The target is a GFA family protein from Betaproteobacteria.

Target sequence: MHGSCLCGAVQLEIQQPLEHAPEACHWSQCRKHTGNFWTGINVRRTALQVRGAESVLWYPSSKEVQRGSCSICGSTLFWNPTLEGYQWTAVAMGCIDTPLNLRISKHTFVGDKGGYYEITDDAPQSQGF

Starting minibinder sequence: QRYPEEEAAEALALYRRNRSRFPEYEPPAGTPTEFAESHARFLEERYGVPPDYGSPQEQIVRALIQ

Predicted structure:
Amino acid sequence: MHGSCLCGAVQLEIQQPLEHAPEACHWSQCRKHTGNFWTGINVRRTALQVRGAESVLWYPSSKEVQRGSCSICGSTLFWNPTLEGYQWTAVAMGCIDTPLNLRISKHTFVGDKGGYYEITDDAPQSQGF
Amino acid sequence: QRYPEEEAAEALALYRRNRSRFPEYEPPAGTPTEFAESHARFLEERYGVPPDYGSPQEQIVRALIQ
Repeated sequence: MHGSCLCGAVQLEIQQPLEHAPEACHWSQCRKHTGNFWTGINVRRTALQVRGAESVLWYPSSKEVQRGSCSICGSTLFWNPTLEGYQWTAVAMGCIDTPLNLRISKHTFVGDKGGYYEITDDAPQSQGF
Repeated sequence: QRYPEEEAAEALALYRRNRSRFPEYEPPAGTPTEFAESHARFLEERYGVPPDYGSPQEQIVRALIQ
């Protein structure tokens, strides 16, 4: 599975099989970082190879989380917990180029959802994670 | 039960590094799998994290960043 930011400076390779399905997050932090709602897929850090990592701008959105974007084109790329020993990273589905038949499997933080869109699928919804 | 032994061991290690964040939780004596099952029930009851949400490490992080 491969992807990139818009300008191509950051390139992603993810080893298959995927262990998880994509999830949507409607939390205001997710909306403000992306300009929409966030859809990401959790992958093991050992399964993720990043080329051009020097072009990733990390923003500490909380004590335990940093959010990654391309410093050149602004593409949202990563949601990354920083706790020592944590082995997963969420990758933005919008940056994946491999034609996968993956659907949003869950909506989180739906109480914080933006008023400018509706959830129209039947995937499970939760107020938190 | 539903947690691979490797994933349970990773979660136990993460919990131990962050034990002070869960002062009301008492880990069971036993295997990493027994820990992961016990902690998943605690995280569901205390933080509302579904026990089928990802791996046990991902459940821990979700509880901490709420």

Every structure and every effect on binding described here is predicted by computation, not measured.

## Design 1

What does Glu7Leu/Arg17Tyr do in the binder's first helix?

Result: The modelled interface deteriorates sharply, leaving no reliable binding pose. In the starting design, Glu7 forms a salt bridge with target Arg44, despite lying near the like-charged target Glu19, and Arg17 pairs with target Glu84. Uncharged replacements cannot make these bridges, which may explain the decline, but neither substitution can be singled out.

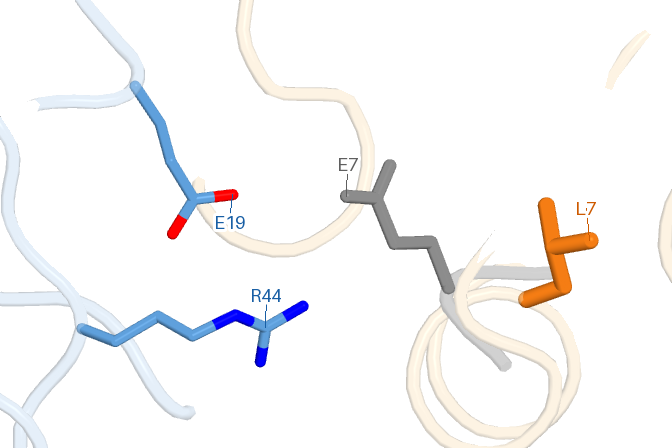
Glu7Leu is laid onto the earlier pose near target Glu19 and Arg44, with the old side chain gray, the new one orange and target residues blue. In every panel, a dashed line is a polar contact in that particular model; some don't hold up in repeat predictions, and the text doesn't count them.

## Design 2

How does Val61Ser, in the third helix, compare with the starting design?

Result: The modelled interface deteriorates greatly, and the binder's placement becomes uncertain. Val61 rests against target Pro81 and Tyr86. Serine is probably too small and polar to cover this hydrophobic patch.

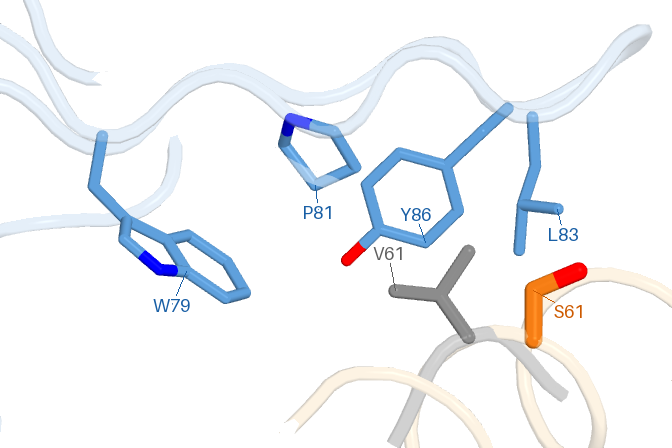
Val61Ser is shown with target Trp79, Pro81, Leu83 and Tyr86.

## Design 3

What follows from Glu7Leu/Arg21Ser in the first helix?

Result: There is a large deterioration in the modelled interface, with no dependable pose. The substitutions remove the charged partners of target Arg44 and Glu64, respectively. Glu7Leu is shared with Design 1 and so is a suspect, but its effect alone is unknown.

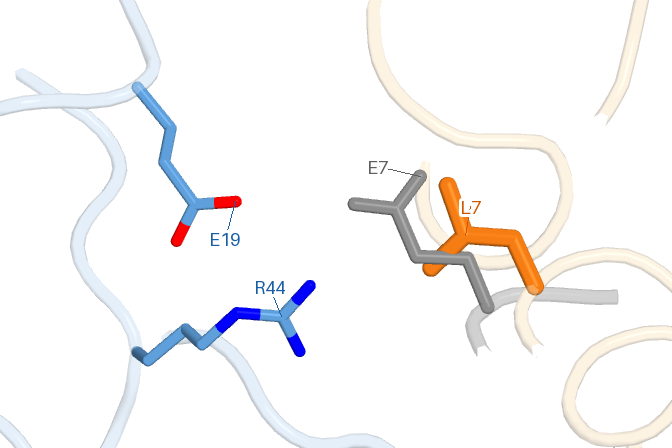
Glu7Leu appears beside target Glu19 and Arg44.

## Design 4

What is the effect of Gln57Met in the third helix?

Result: The modelled interface deteriorates severely, and no clear pose emerges. Gln57 hydrogen-bonds to the backbone of target Gly85 and Gln87 while lying against Tyr86 in the same loop. Methionine has similar reach but no amide, suggesting that those bonds matter more than bulk.

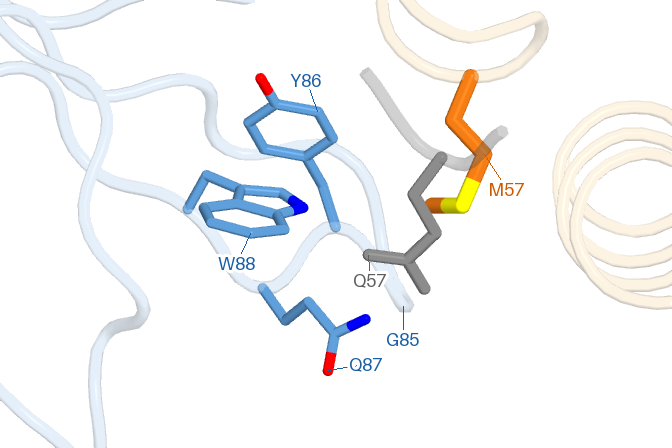
Gln57Met is shown with target Gly85, Tyr86, Gln87 and Trp88.

## Design 5

How does the binder fare with Arg21Lys, which keeps a positive charge in the first helix?

Result: The modelled interface deteriorates. Arg21 forms a salt bridge with target Glu64, whereas lysine only grazes target Glu64 and Leu83, perhaps because it is shorter and lacks arginine's broad charged group. Some packing is gained elsewhere, but other polar contacts go, including the bridge from binder Glu7 to target Arg44.

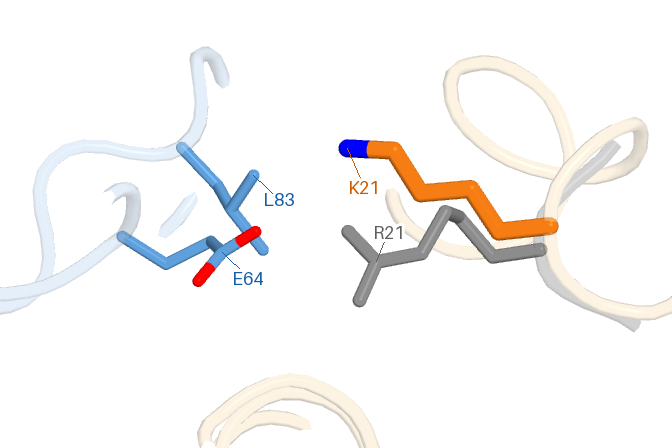
Arg21Lys appears near target Glu64 and Leu83.

## Design 6

What happens when Glu58Asp shortens an acidic side chain in the third helix?

Result: The substitution makes the modelled interface deteriorate. Glu58 hydrogen-bonds to target His20 and Asn42 and also sits against target Tyr86 and Trp88. Aspartate bonds to Asn42 and Tyr86 but loses His20 and Trp88, so it seems too short to span the site. Meanwhile, target Arg44 trades binder Glu7 for Glu6 as a partner.

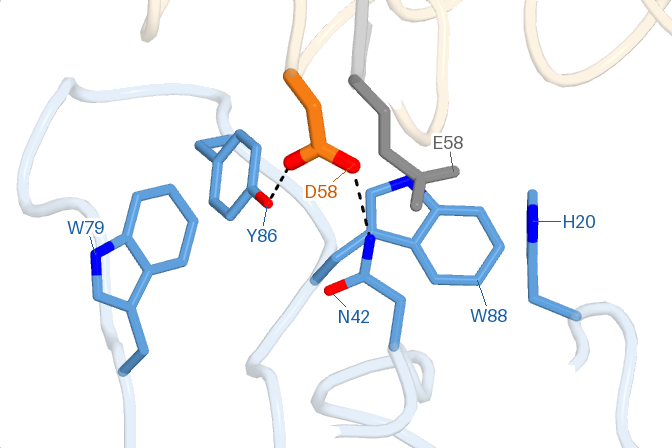
Glu58Asp is shown among target His20, Asn42, Tyr86 and Trp88.

## Design 7

What does Gln57Asp do in the third helix?

Result: The modelled interface deteriorates steeply, and the binder cannot be placed with confidence. Aspartate is shorter than glutamine and, when charged, cannot donate hydrogen bonds to the backbone around target Gly85 and Gln87. Together with Gln57Met, this points to a need for an amide at glutamine's length.

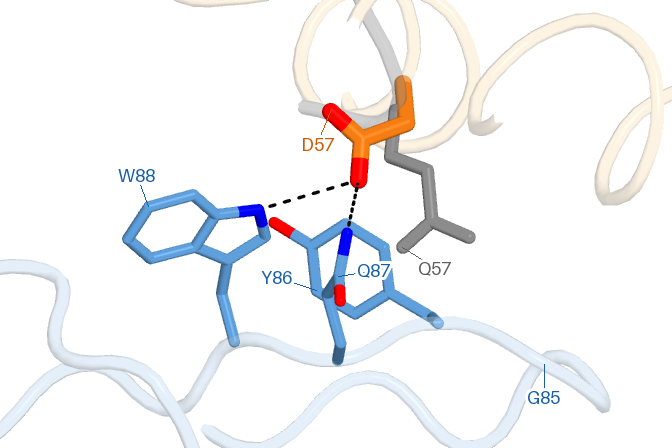
Gln57Asp appears alongside target Gly85, Tyr86, Gln87 and Trp88.

## Design 8

How does Val61Leu, a larger hydrophobic residue in the third helix, affect the prediction?

Result: The modelled interface deteriorates. Leucine keeps valine's contact with target Tyr86 but leaves target Pro81 for Leu83 and Gly85. The binder shifts, gaining contacts through its loop while both Glu7 and Glu10 lose their bridges to target Arg44. The extra bulk appears to displace the binder, though at less cost than serine imposes here.

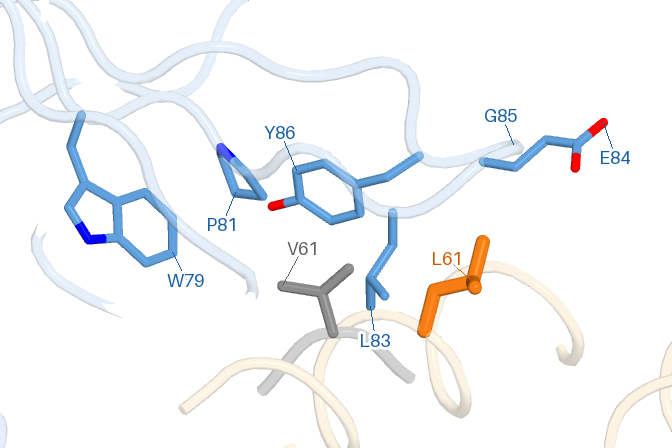
Val61Leu is shown with target Pro81, Leu83, Gly85 and Tyr86.

## Design 9

What comes of placing a ring in the third helix with Glu58His?

Result: Relative to the starting design, the modelled interface deteriorates. Histidine retains the hydrogen bond to target Asn42 and meets target Trp79, but gives up glutamate's contacts with target His20, Tyr86 and Trp88. As with aspartate, bonding to Asn42 seems insufficient, and glutamate's flexible reach may fit better.

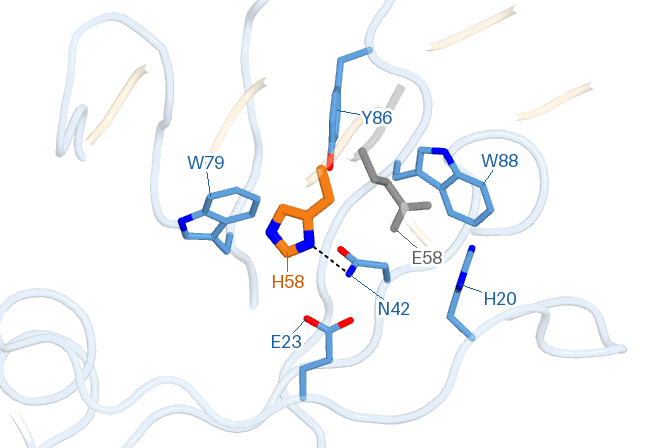
Glu58His appears among target His20, Asn42, Trp79, Tyr86 and Trp88.

## Design 10

What is the outcome of Leu14Ala/Pro50Leu, in the first helix and the loop before the third?

Result: The modelled interface deteriorates markedly, with no trustworthy pose. Leu14 only brushes target Leu83, Glu84 and Tyr86, and Pro50 only brushes target Lys106 and Phe129. Such light contacts do not explain the size of the effect, and the two substitutions cannot be separated.

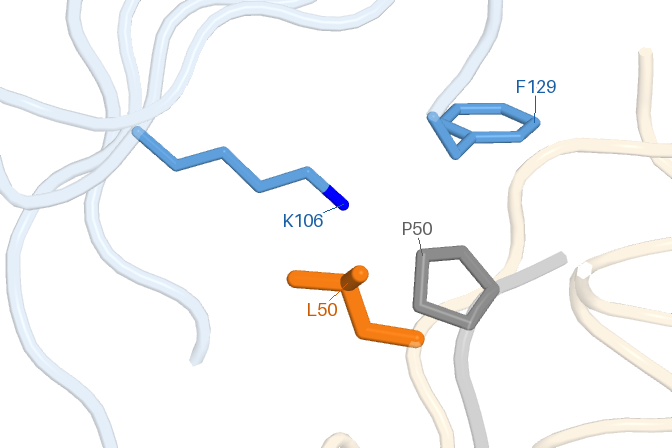
Pro50Leu is shown near target Lys106 and Phe129.

## Design 11

How does Leu14Ile, a swap between isomers in the first helix, turn out?

Result: A sharp deterioration of the modelled interface follows, and the pose is uncertain. Leucine's faint contacts with target Leu83, Glu84 and Tyr86 offer little explanation. Isoleucine branches closer to the backbone, which may suit the helix or its local packing less well.

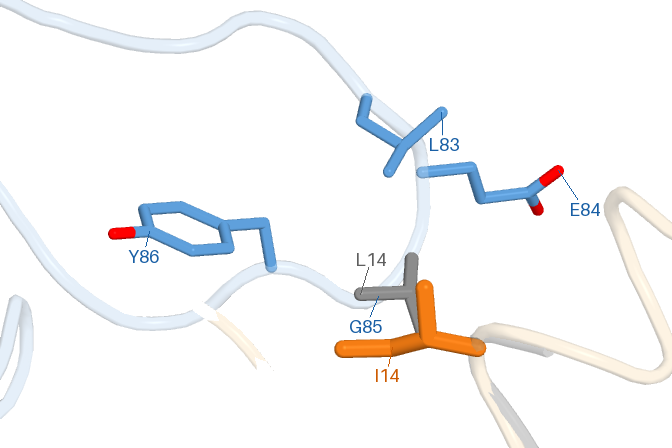
Leu14Ile appears beside target Leu83, Glu84, Gly85 and Tyr86.

## Design 12

What happens when Asn18Ile makes a position in the first helix hydrophobic?

Result: The modelled interface deteriorates greatly, and no convincing placement is found. Asn18 makes only glancing contact with target Leu83, so the contacts leave this unexplained. A nearby target leucine is evidently no guarantee that a hydrophobic side chain will help.

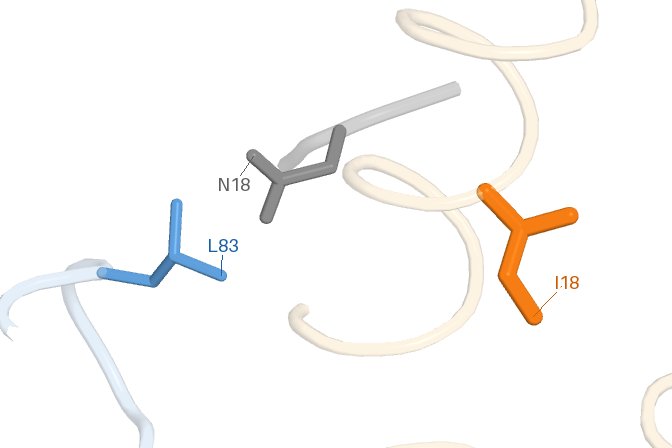
Asn18Ile is laid onto the earlier pose beside target Leu83.

## Design 13

What do the aromatic substitutions Pro50Tyr/Arg62Trp do in the loop and third helix?

Result: Together they make the modelled interface deteriorate. Tyr50, like proline, scarcely reaches target Phe129. Trp62 keeps arginine's contact with Phe129 and adds target Phe109, but the binder shifts and its polar contacts with target His20, Arg44 and Trp88 are rearranged or lost. Accommodating the rings may cost more than the added packing returns.

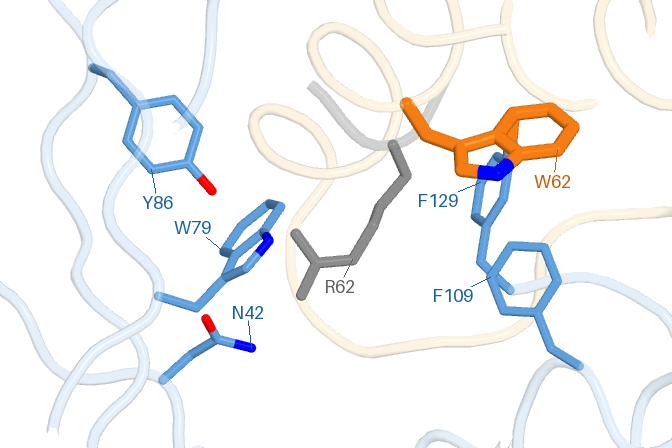
Arg62Trp is shown with target Trp79, Phe109 and Phe129.

## Design 14

How does Ser20Asp/Tyr53His, in the first helix and the loop, compare with the starting design?

Result: The modelled interface improves, and this becomes the best design so far. Position 20 has no consistent target contact before or after. Tyr53 lies against target Glu23, while His53 has no stable partner in this model.

Elsewhere, binder Glu7, Leu14 and Pro50 gain packing against target Trp88, Leu83 and Phe129, respectively. Binder Ser55 loses contact with Trp88, and Glu58 loses its hydrogen bond to target His20. The benefit may be indirect and cannot be assigned to either substitution; both carry forward.

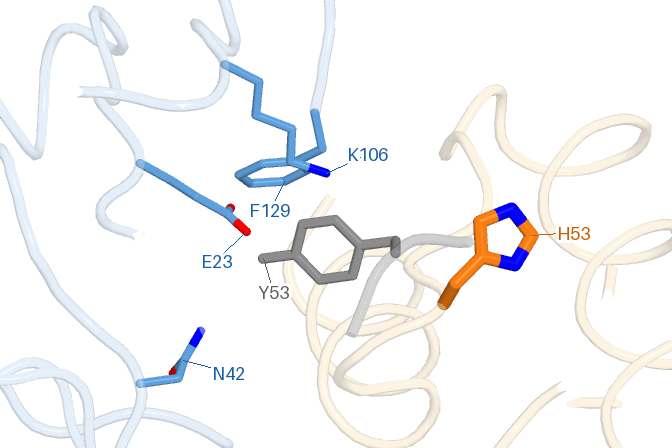
Tyr53His appears with target Glu23, Asn42, Lys106 and Phe129.

## Design 15

What does Pro50Arg do in the loop of the best design so far?

Result: With arginine, the modelled interface improves, and the substitution is kept. Pro50 rests against target Phe129. Arg50 keeps that contact, reaches target Ser126 and forms a backbone-to-backbone hydrogen bond with Phe129. Its long side chain and a backbone freed from proline's ring plausibly let the loop fit more closely. Binder Ser55 also regains packing against target Trp88, and binder Arg62 no longer sits near the like-charged target Lys106.

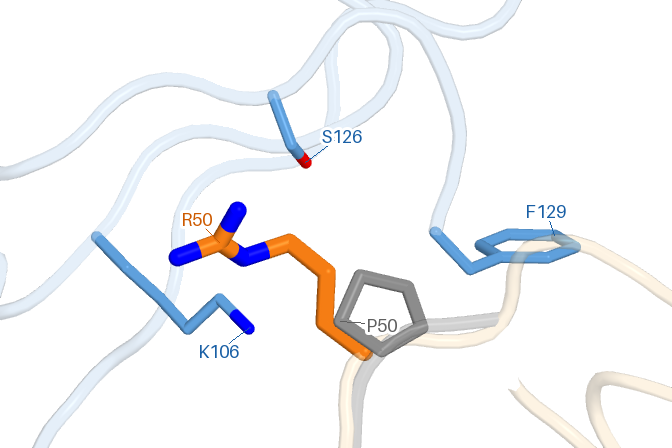
Pro50Arg is shown with target Lys106, Ser126 and Phe129.

## Design 16

What follows when Leu14Ser/Asp52Tyr alters the first helix and loop of the best design so far?

Result: The modelled interface deteriorates severely, leaving no reliable pose. Before the change, Leu14 sits against target Leu83, and Asp52 forms a salt bridge with target Lys106. Serine removes hydrophobic bulk and tyrosine removes the negative charge; either or both could be responsible.

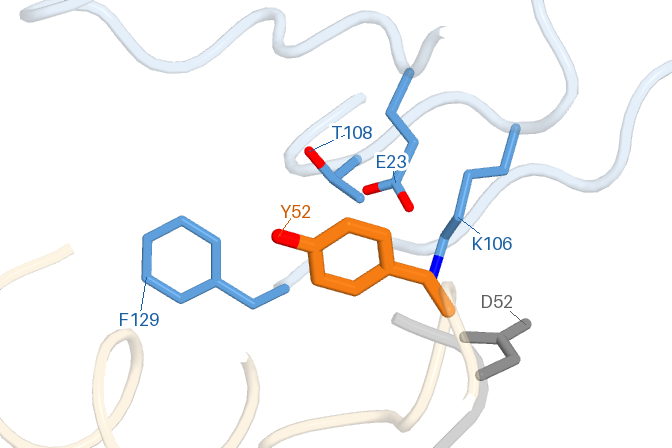
Asp52Tyr is laid onto the earlier pose near target Glu23, Lys106, Thr108 and Phe129.

## What the predictions favor

The best design overall carries Ser20Asp/Pro50Arg/Tyr53His, and its modelled interface is much improved over the start.

Final sequence: QRYPEEEAAEALALYRRNRDRFPEYEPPAGTPTEFAESHARFLEERYGVRPDHGSPQEQIVRALIQ

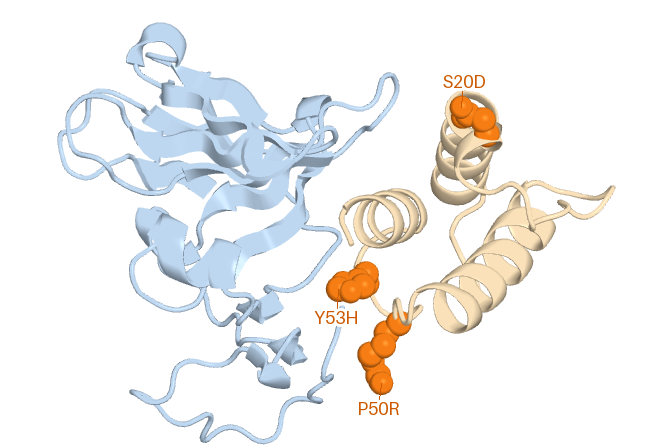
The final complex shows the target in pale blue and the binder in pale orange, with the Ser20Asp/Pro50Arg/Tyr53His side chains as orange spheres.

In the binder's third helix, the predictions favor glutamine at 57 for the backbone of target Gly85 and Gln87, glutamate at 58 for target Asn42, and a compact hydrophobic valine at 61 against target Trp79, Pro81 and Tyr86. Binder Arg62 and Ile65 add packing around target Phe129.

In the loop, they favor arginine at 50, beside target Ser126 and Phe129. Binder Asp52 pairs with target Lys106, and in the final model His53 hydrogen-bonds to target Glu23, although its benefit is seen only together with Asp20.

In the first helix, they favor leucine at 14 against target Leu83 and arginine at 21 opposite target Glu64, while binder Glu10 supplies the bridge to target Arg44.

The predictions argue against replacing the amide at 57, shortening the acid at 58 or exchanging it for histidine, resizing Val61, and placing isoleucine at 14 or 18. Removing the charges at 7, 17 or 52 and adding aromatic rings at 50 and 62 are disfavored too, though only on the evidence of paired substitutions. Even conservative swaps such as Arg21Lys weaken predicted binding, so side-chain length and shape appear to matter alongside charge.